# Editing a minibinder against CheD

The target is the probable chemoreceptor glutamine deamidase CheD from Burkholderiales.

Target sequence: MPSPERPAPPGTASLPGRPHGKAHAHAGQHLFLMPGQWYFGHQPSQIRTLLGSCVAVTLWHPGRRVGGMCHFLLPQRHNAPAPGCVNEYDGRYGNEAVAMLVHELEKLKLRPGEFIAHLYGGADTMPDQAGVKLNVGERNIEMGWQLIDRHGFQLDGVDVGDHIPRTVTLAMDTGQVEVRRGRRH

Starting binder: MDEVEKYFKKYKDNPAFSALKKMIKLIKQDNFDEEKFEKLKKEFYEEYKNLNKEQKKIAKKIIKEYFD

Structure prediction before any mutation:
Amino acid sequence: MPSPERPAPPGTASLPGRPHGKAHAHAGQHLFLMPGQWYFGHQPSQIRTLLGSCVAVTLWHPGRRVGGMCHFLLPQRHNAPAPGCVNEYDGRYGNEAVAMLVHELEKLKLRPGEFIAHLYGGADTMPDQAGVKLNVGERNIEMGWQLIDRHGFQLDGVDVGDHIPRTVTLAMDTGQVEVRRGRRH
Amino acid sequence: MDEVEKYFKKYKDNPAFSALKKMIKLIKQDNFDEEKFEKLKKEFYEEYKNLNKEQKKIAKKIIKEYFD
Repeated sequence: MPSPERPAPPGTASLPGRPHGKAHAHAGQHLFLMPGQWYFGHQPSQIRTLLGSCVAVTLWHPGRRVGGMCHFLLPQRHNAPAPGCVNEYDGRYGNEAVAMLVHELEKLKLRPGEFIAHLYGGADTMPDQAGVKLNVGERNIEMGWQLIDRHGFQLDGVDVGDHIPRTVTLAMDTGQVEVRRGRRH
Repeated sequence: MDEVEKYFKKYKDNPAFSALKKMIKLIKQDNFDEEKFEKLKKEFYEEYKNLNKEQKKIAKKIIKEYFD
């Protein structure tokens, strides 16, 4: 005797995250952010990402036990959407990724100054050469720093630069961030 | 901003511009491949030495557009 499946209610579809937008997370999931993805909420048990020249900003509200992470590739773009058009924002760009995290925390009636922030990544494998600026790591660090300062987040942890990739894990029960470097001596 | 696309068409057989175009494509893809990006960056620097003054100016303009 087959059990009929309930039809999906209207407006409750669990859509996959956009490649360069908000990732979808289930309760208790180990969420991995691909480059350009971000998450804000409380559903996963941890959020993890792998960083080379890209930068991650983590946010945590200890009183509300809510937070998130973004993983951006470039500081900004020339043809950015109009300010406030968050549905057109792209998580590959640091200014837009952090703006989307701020948009999410403001929906909960919270302020950036209530959040602990960490800054990670921005490793480049070689210096810029021949007077051309192809290394984005340093510029991503600068953008991340400016965004944390501009919004008034409480900066608590930083591990940036160098030439070594990093794996960053935010524990969604405590707000603790673990950083593991990709190479050891 | 079709000006950059015009230069890539003009220099489609140039190894420096081909590498640069591929680097920009990697940034726009769904999954950013950092290792491939770094290899293309090395290829670009190697071939950049062979560009004339006008080509170097154009390459710098494109780089400023996408990476600065």

All structures and binding changes here are computed predictions, not lab measurements.

## Design 1: Y45K/Y48K/E65R

Put simply, Y45K/Y48K/E65R is predicted to make this binder stick much more tightly. The starting binder has no reliable placement on CheD. Now its Lys45 forms a salt bridge with target Asp124 and a hydrogen bond to the Met126 backbone, while its Lys48 does the same with Asp128 and the Val132 backbone. Binder Arg65 rests against target His78.

Positive charges on helix 3 plausibly suit this acidic target loop, though no single edit can take the credit. All three carry forward.

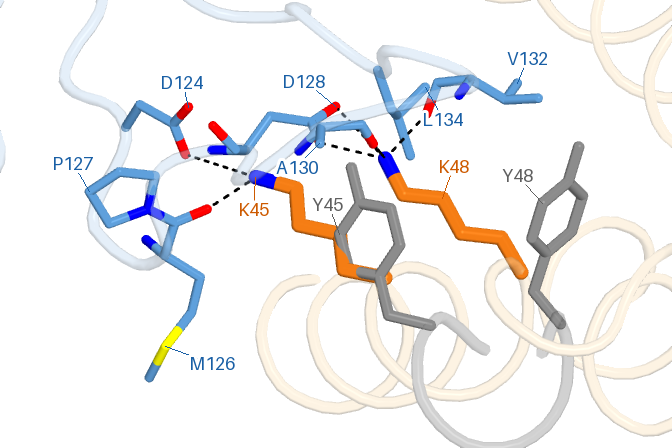
Y45K/Y48K near target Asp124, Met126, Asp128 and Val132, with old side chains gray, new ones orange and target residues blue. Only one of the repeated predictions is pictured each time, with dashes for its possible hydrogen bonds; the discussion ignores those that don't recur across predictions.

## Design 2: F32Y/K41N

The thing to know about F32Y/K41N is that it greatly weakens the predicted interaction. In the best design so far, binder Phe32 lies against target Pro35 and Leu73, and binder Lys41 pairs with Asp124 and touches Leu134. The variant cannot be placed with confidence, and either edit could be responsible. Both are dropped.

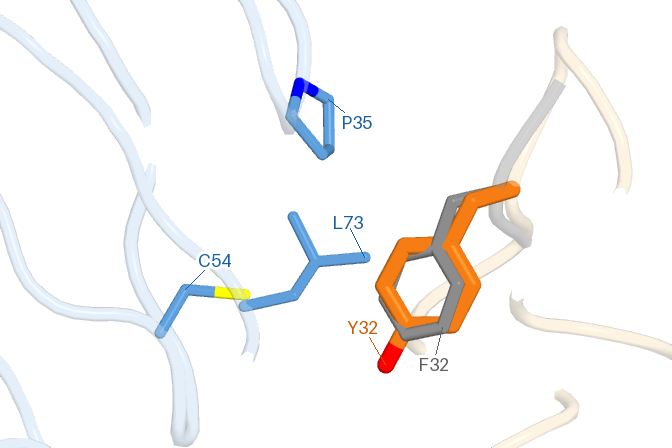
F32Y overlaid on the earlier pose, near target Pro35 and Leu73.

## Design 3: I63D

I63D in the binder is expected to lower affinity sharply. Ile63, on helix 4, touches target Leu134, whereas aspartate yields no dependable complex. Putting a charge into a greasy contact is probably costly, and isoleucine stays.

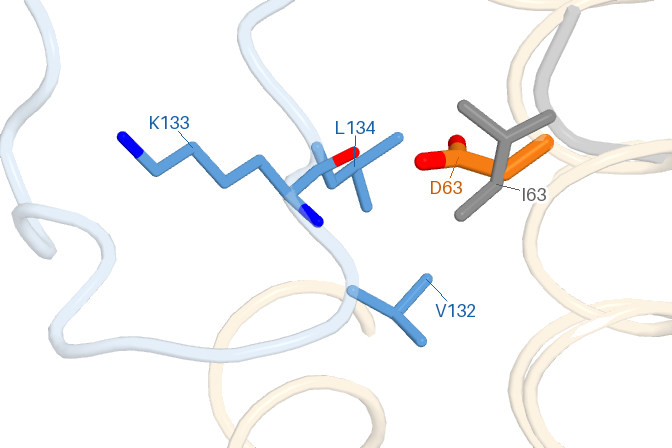
I63D overlaid on the earlier pose, near target Val132 and Leu134.

## Design 4: D30F/K41R/K48I

The binder is altered by D30F/K41R/K48I. Its predicted grip is thereby loosened greatly. Beforehand, binder Asp30 contacts target Pro19 and His20, while Lys41 and Lys48 pair with target Asp124 and Asp128. Afterward, the binding mode is uncertain. Isoleucine cannot replace the Lys48 salt bridge, which may contribute. None of these edits is kept.

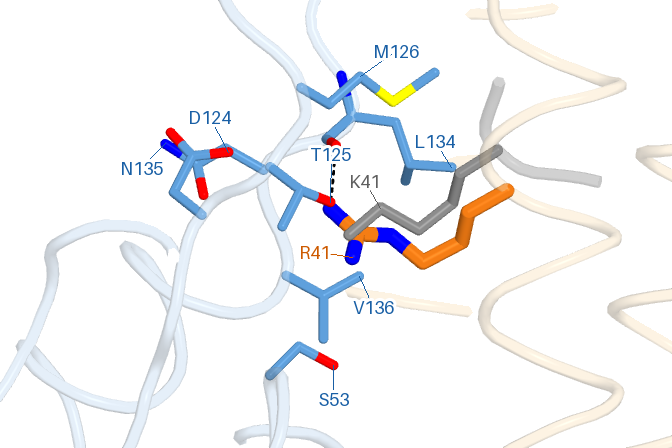
K41R near target Asp124 and Leu134.

## Design 5: K41V

Put simply, K41V makes the modelled binder stick more tightly. This helix 3 position gives up its salt bridge to target Asp124 but keeps touching Leu134. A compact nonpolar side chain may suit that leucine better, especially as binder Lys45 already pairs with Asp124. This becomes the best design so far.

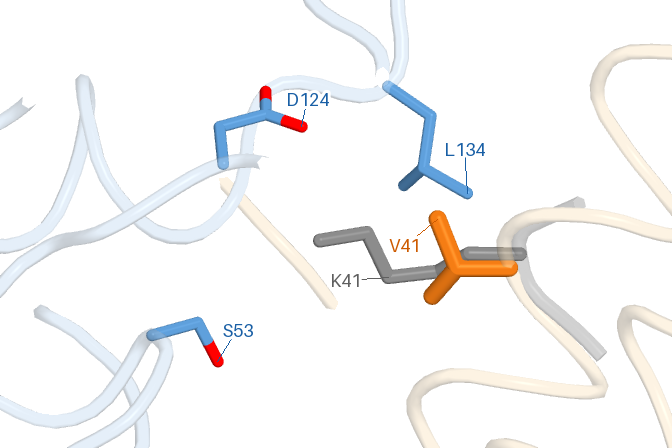
K41V near target Asp124 and Leu134.

## Design 6: F32Y

The thing to know about F32Y alone is that it severely weakens the computed interaction. Binder Phe32 sits in a loop against target Pro35 and Leu73, and adding just a hydroxyl leaves no trustworthy pose. That nonpolar spot may lack the room or a hydrogen bond partner for it. Phenylalanine stays.

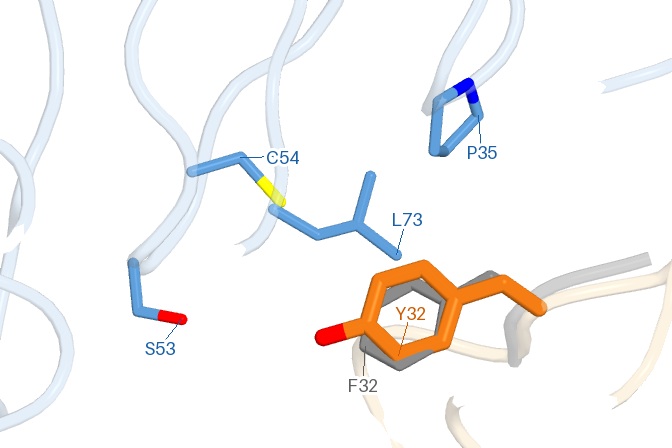
F32Y overlaid on the earlier pose, near target Pro35, Cys54 and Leu73.

## Design 7: I27P/F32L/D68Y

I27P/F32L/D68Y in the binder is expected to lower affinity greatly. Before the edits, Ile27 touches target Leu74, Phe32 meets target Pro35 and Leu73, and Asp68 forms a salt bridge with target Arg139. No convincing complex remains. Proline could distort helix 2, leucine could fit less snugly, and tyrosine lacks the charge, but these effects cannot be separated. All are discarded.

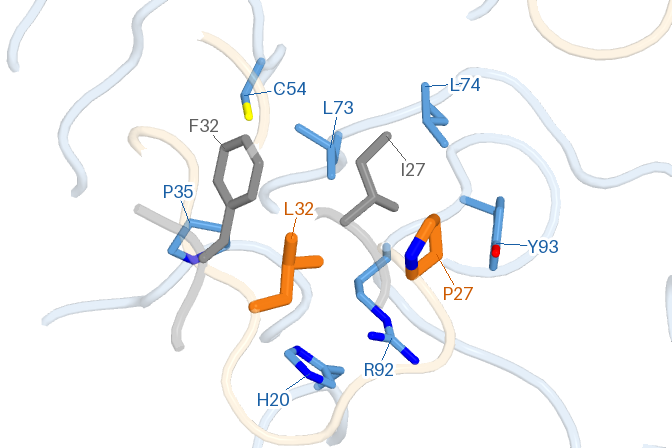
I27P/F32L near target Pro35, Leu73, Leu74 and Arg92.

## Design 8: V41L/R65L

The binder is altered by V41L/R65L, and its modelled grip loosens. Binder Leu41 keeps target Leu134 and also reaches Val136, and Leu65 still touches target His78, though without arginine's backbone hydrogen bond. Meanwhile, binder Lys45 stops packing against Leu134. The losses may outweigh the added contact, and neither edit is kept.

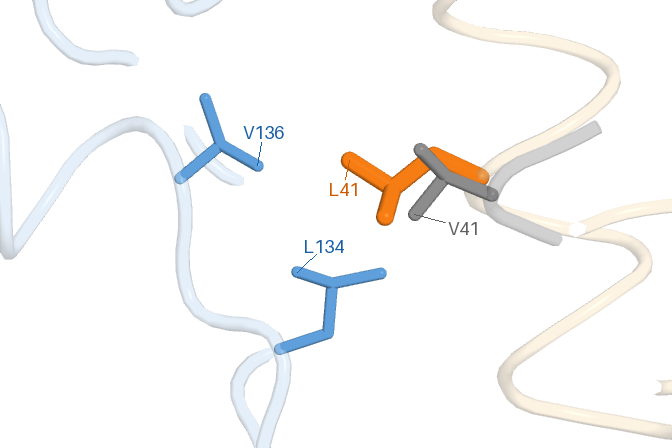
V41L near target Leu134 and Val136.

## Design 9: E34H

Put simply, E34H is predicted to make this binder stick less tightly. Glu34, on helix 3, hydrogen bonds to the backbone of target Gly52 and Ser53, while histidine finds no lasting contact. Binder Lys45 also loses its salt bridge to target Asp128. A carboxylate probably suits the loop's backbone NH groups better, and glutamate stays.

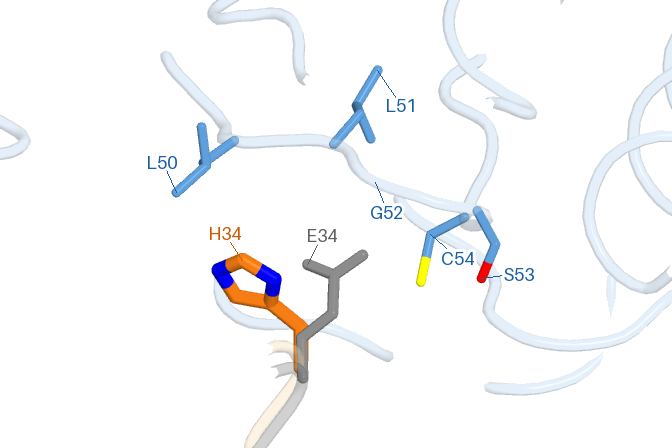
E34H near target Gly52 and Ser53.

## Design 10: Q29Y/F37W/R65L

The thing to know about Q29Y/F37W/R65L is that it weakens the predicted interaction dramatically. In the best design so far, binder Gln29 grazes target His20, Phe37 leans on target Val136, and Arg65 meets target His78. The variant has no credible docking. Tryptophan might be too bulky, but its effect is not isolated. All three are dropped.

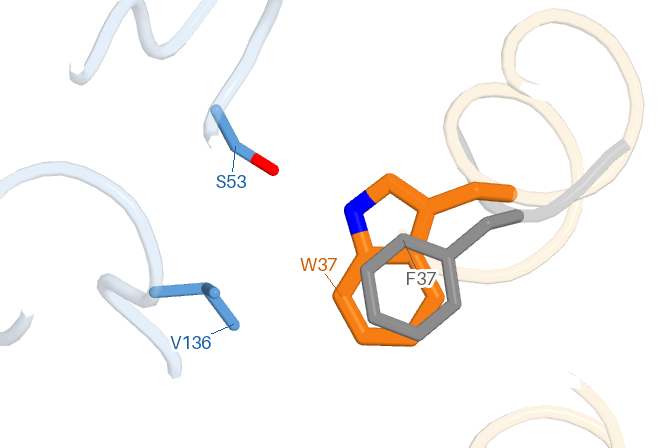
F37W overlaid on the earlier pose, near target Ser53 and Val136.

## Design 11: I27Q

I27Q in the binder is expected to lower affinity steeply. Like isoleucine, glutamine on helix 2 touches target Leu74 and makes a backbone hydrogen bond to Arg92. Binder Glu34 even gains a contact with target Cys54. The contacts do not explain the loss, although a polar amide may be a poor neighbor for leucine. The edit is set aside.

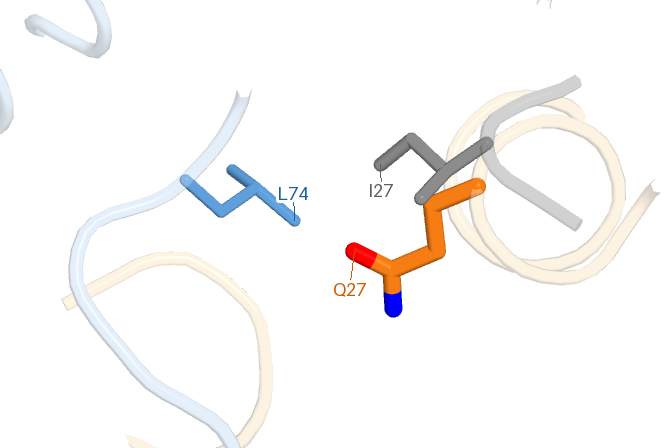
I27Q beside target Leu74.

## Design 12: K45F

The binder is altered by K45F. Its computed grip becomes far looser. Binder Lys45 forms salt bridges with target Asp124 and Asp128 and hydrogen bonds to the Met126 and Leu134 backbones. A phenyl ring can supply none of these, which likely explains why no reliable pose emerges. Lysine stays.

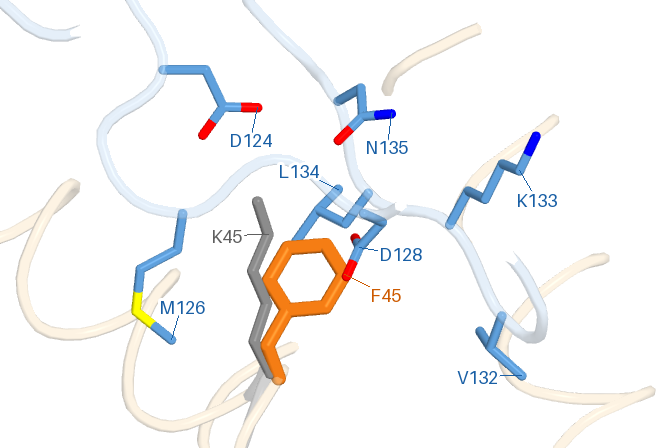
K45F overlaid on the earlier pose, near target Asp124, Met126, Asp128 and Leu134.

## Design 13: E34T/V41M

Put simply, E34T/V41M makes the modelled binder stick less tightly. Binder Thr34 only brushes target Pro35, giving up glutamate's hydrogen bonds to Gly52 and Ser53. Binder Met41 reaches target Val136 as well as Leu134, but binder Lys45 loses its Met126 packing and Asp128 salt bridge. Threonine may be too short, though either edit could be at fault. Neither carries forward.

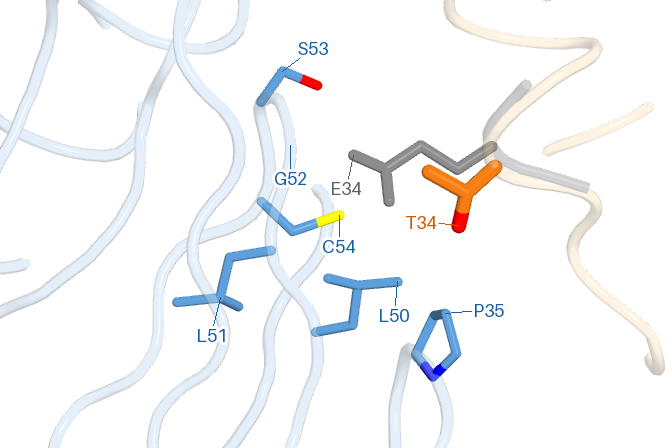
E34T near target Pro35, Gly52 and Ser53.

## Design 14: K42Q/F67I

The thing to know about K42Q/F67I is that it greatly weakens the modelled interaction. Binder position 42 trades contact with target Met126 for a hydrogen bond to Thr125. Near the binder's end, Phe67 spans target Leu74, Leu134 and Val136, whereas isoleucine reaches only Leu134. Elsewhere, binder Glu34 gains contacts with target Cys54, and Lys45 loses its salt bridge to target Asp128. Reduced hydrophobic coverage is one plausible cause, and both edits are dropped.

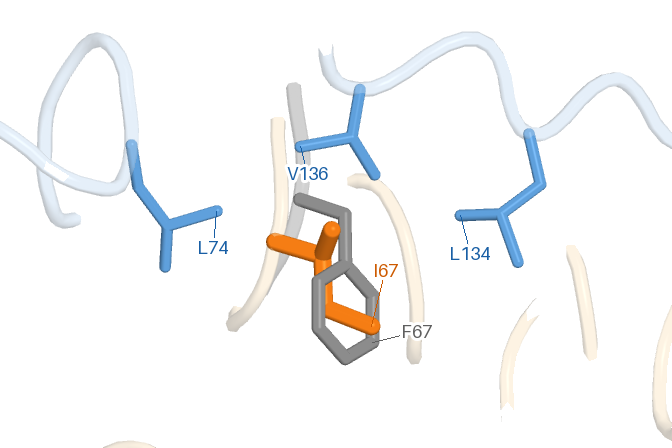
F67I near target Leu74, Leu134 and Val136.

## Design 15: K28R/K42L/K48W

K28R/K42L/K48W in the binder is expected to lower affinity severely. Beforehand, Lys28 skims target Arg92, Lys42 rests on target Met126, and Lys48 holds target Asp128 and Val132. The variant's placement is unresolved. As in design 4, losing the Lys48 salt bridge is a suspect, but the accompanying edits cloud the picture. The lysines stay.

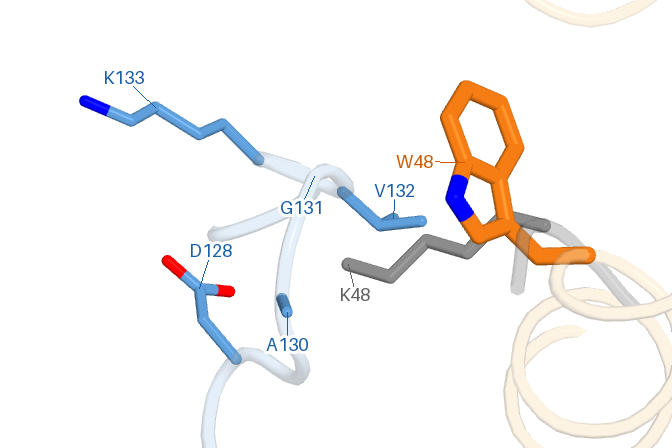
K48W near target Asp128 and Val132.

## Design 16: I27V/D33S

The binder is altered by I27V/D33S. Its predicted grip is thereby tightened. Val27 preserves the contact with target Leu74 and the backbone hydrogen bond to Arg92, and binder loop position 33 has no consistent target contact before or after. Neighboring Glu34 gains a hydrogen bond to target Ser53 and loses one to the Gly52 backbone. These small shifts do not clearly explain the gain or single out either edit. Both are kept.

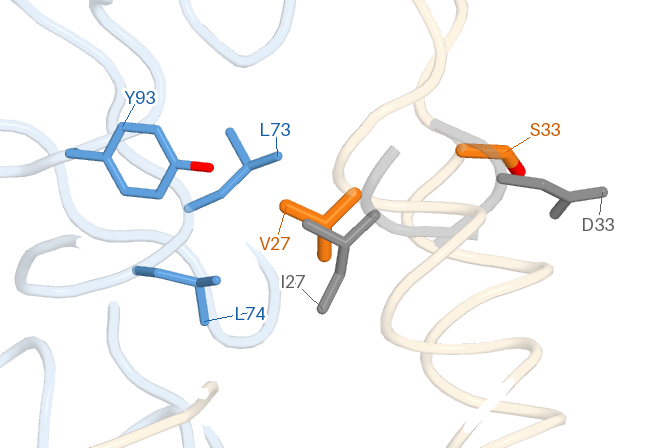
I27V/D33S near target Leu73, Leu74 and Tyr93.

## What CheD wants from a binder

Design 16 is the best overall, carrying I27V/D33S/K41V/Y45K/Y48K/E65R. Its interface is modelled with confidence, and its predicted binding is far stronger than the starting binder's.

Final binder: MDEVEKYFKKYKDNPAFSALKKMIKLVKQDNFSEEKFEKLVKEFKEEKKNLNKEQKKIAKKIIKRYFD

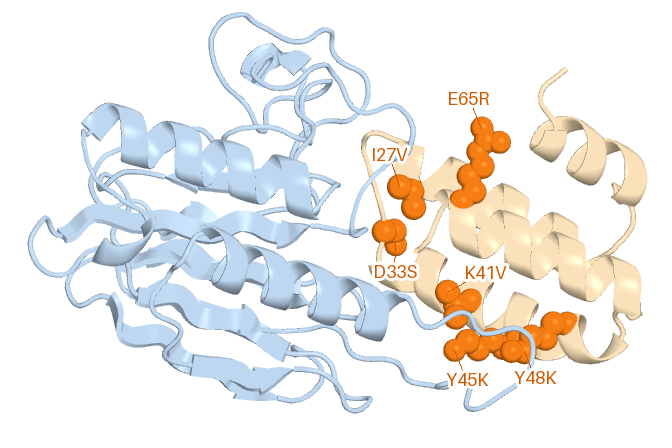
The final complex, with the target pale blue, the binder pale orange and side chains that differ from the start as orange spheres.

The predictions favor lysines at binder positions 45 and 48, facing target Asp124, Asp128 and the nearby backbone. The evidence is most direct for Lys45.

They also favor nonpolar cover for target Leu134 and Val136, supplied by binder residues including Phe37, Val41, Ile63 and Phe67. Valine beats lysine at 41 despite a lost salt bridge. Leucine and methionine there, tried only alongside other edits, add contact without improving the design.

Elsewhere, the predictions prefer binder Phe32 against target Pro35 and Leu73, valine or isoleucine at 27 against target Leu74, and glutamate at 34 to hydrogen bond with target Ser53.

The clearest things to avoid are the edits that lower predicted binding on their own: glutamine at 27, tyrosine at 32, phenylalanine at 45, aspartate at 63 and, less severely, histidine at 34.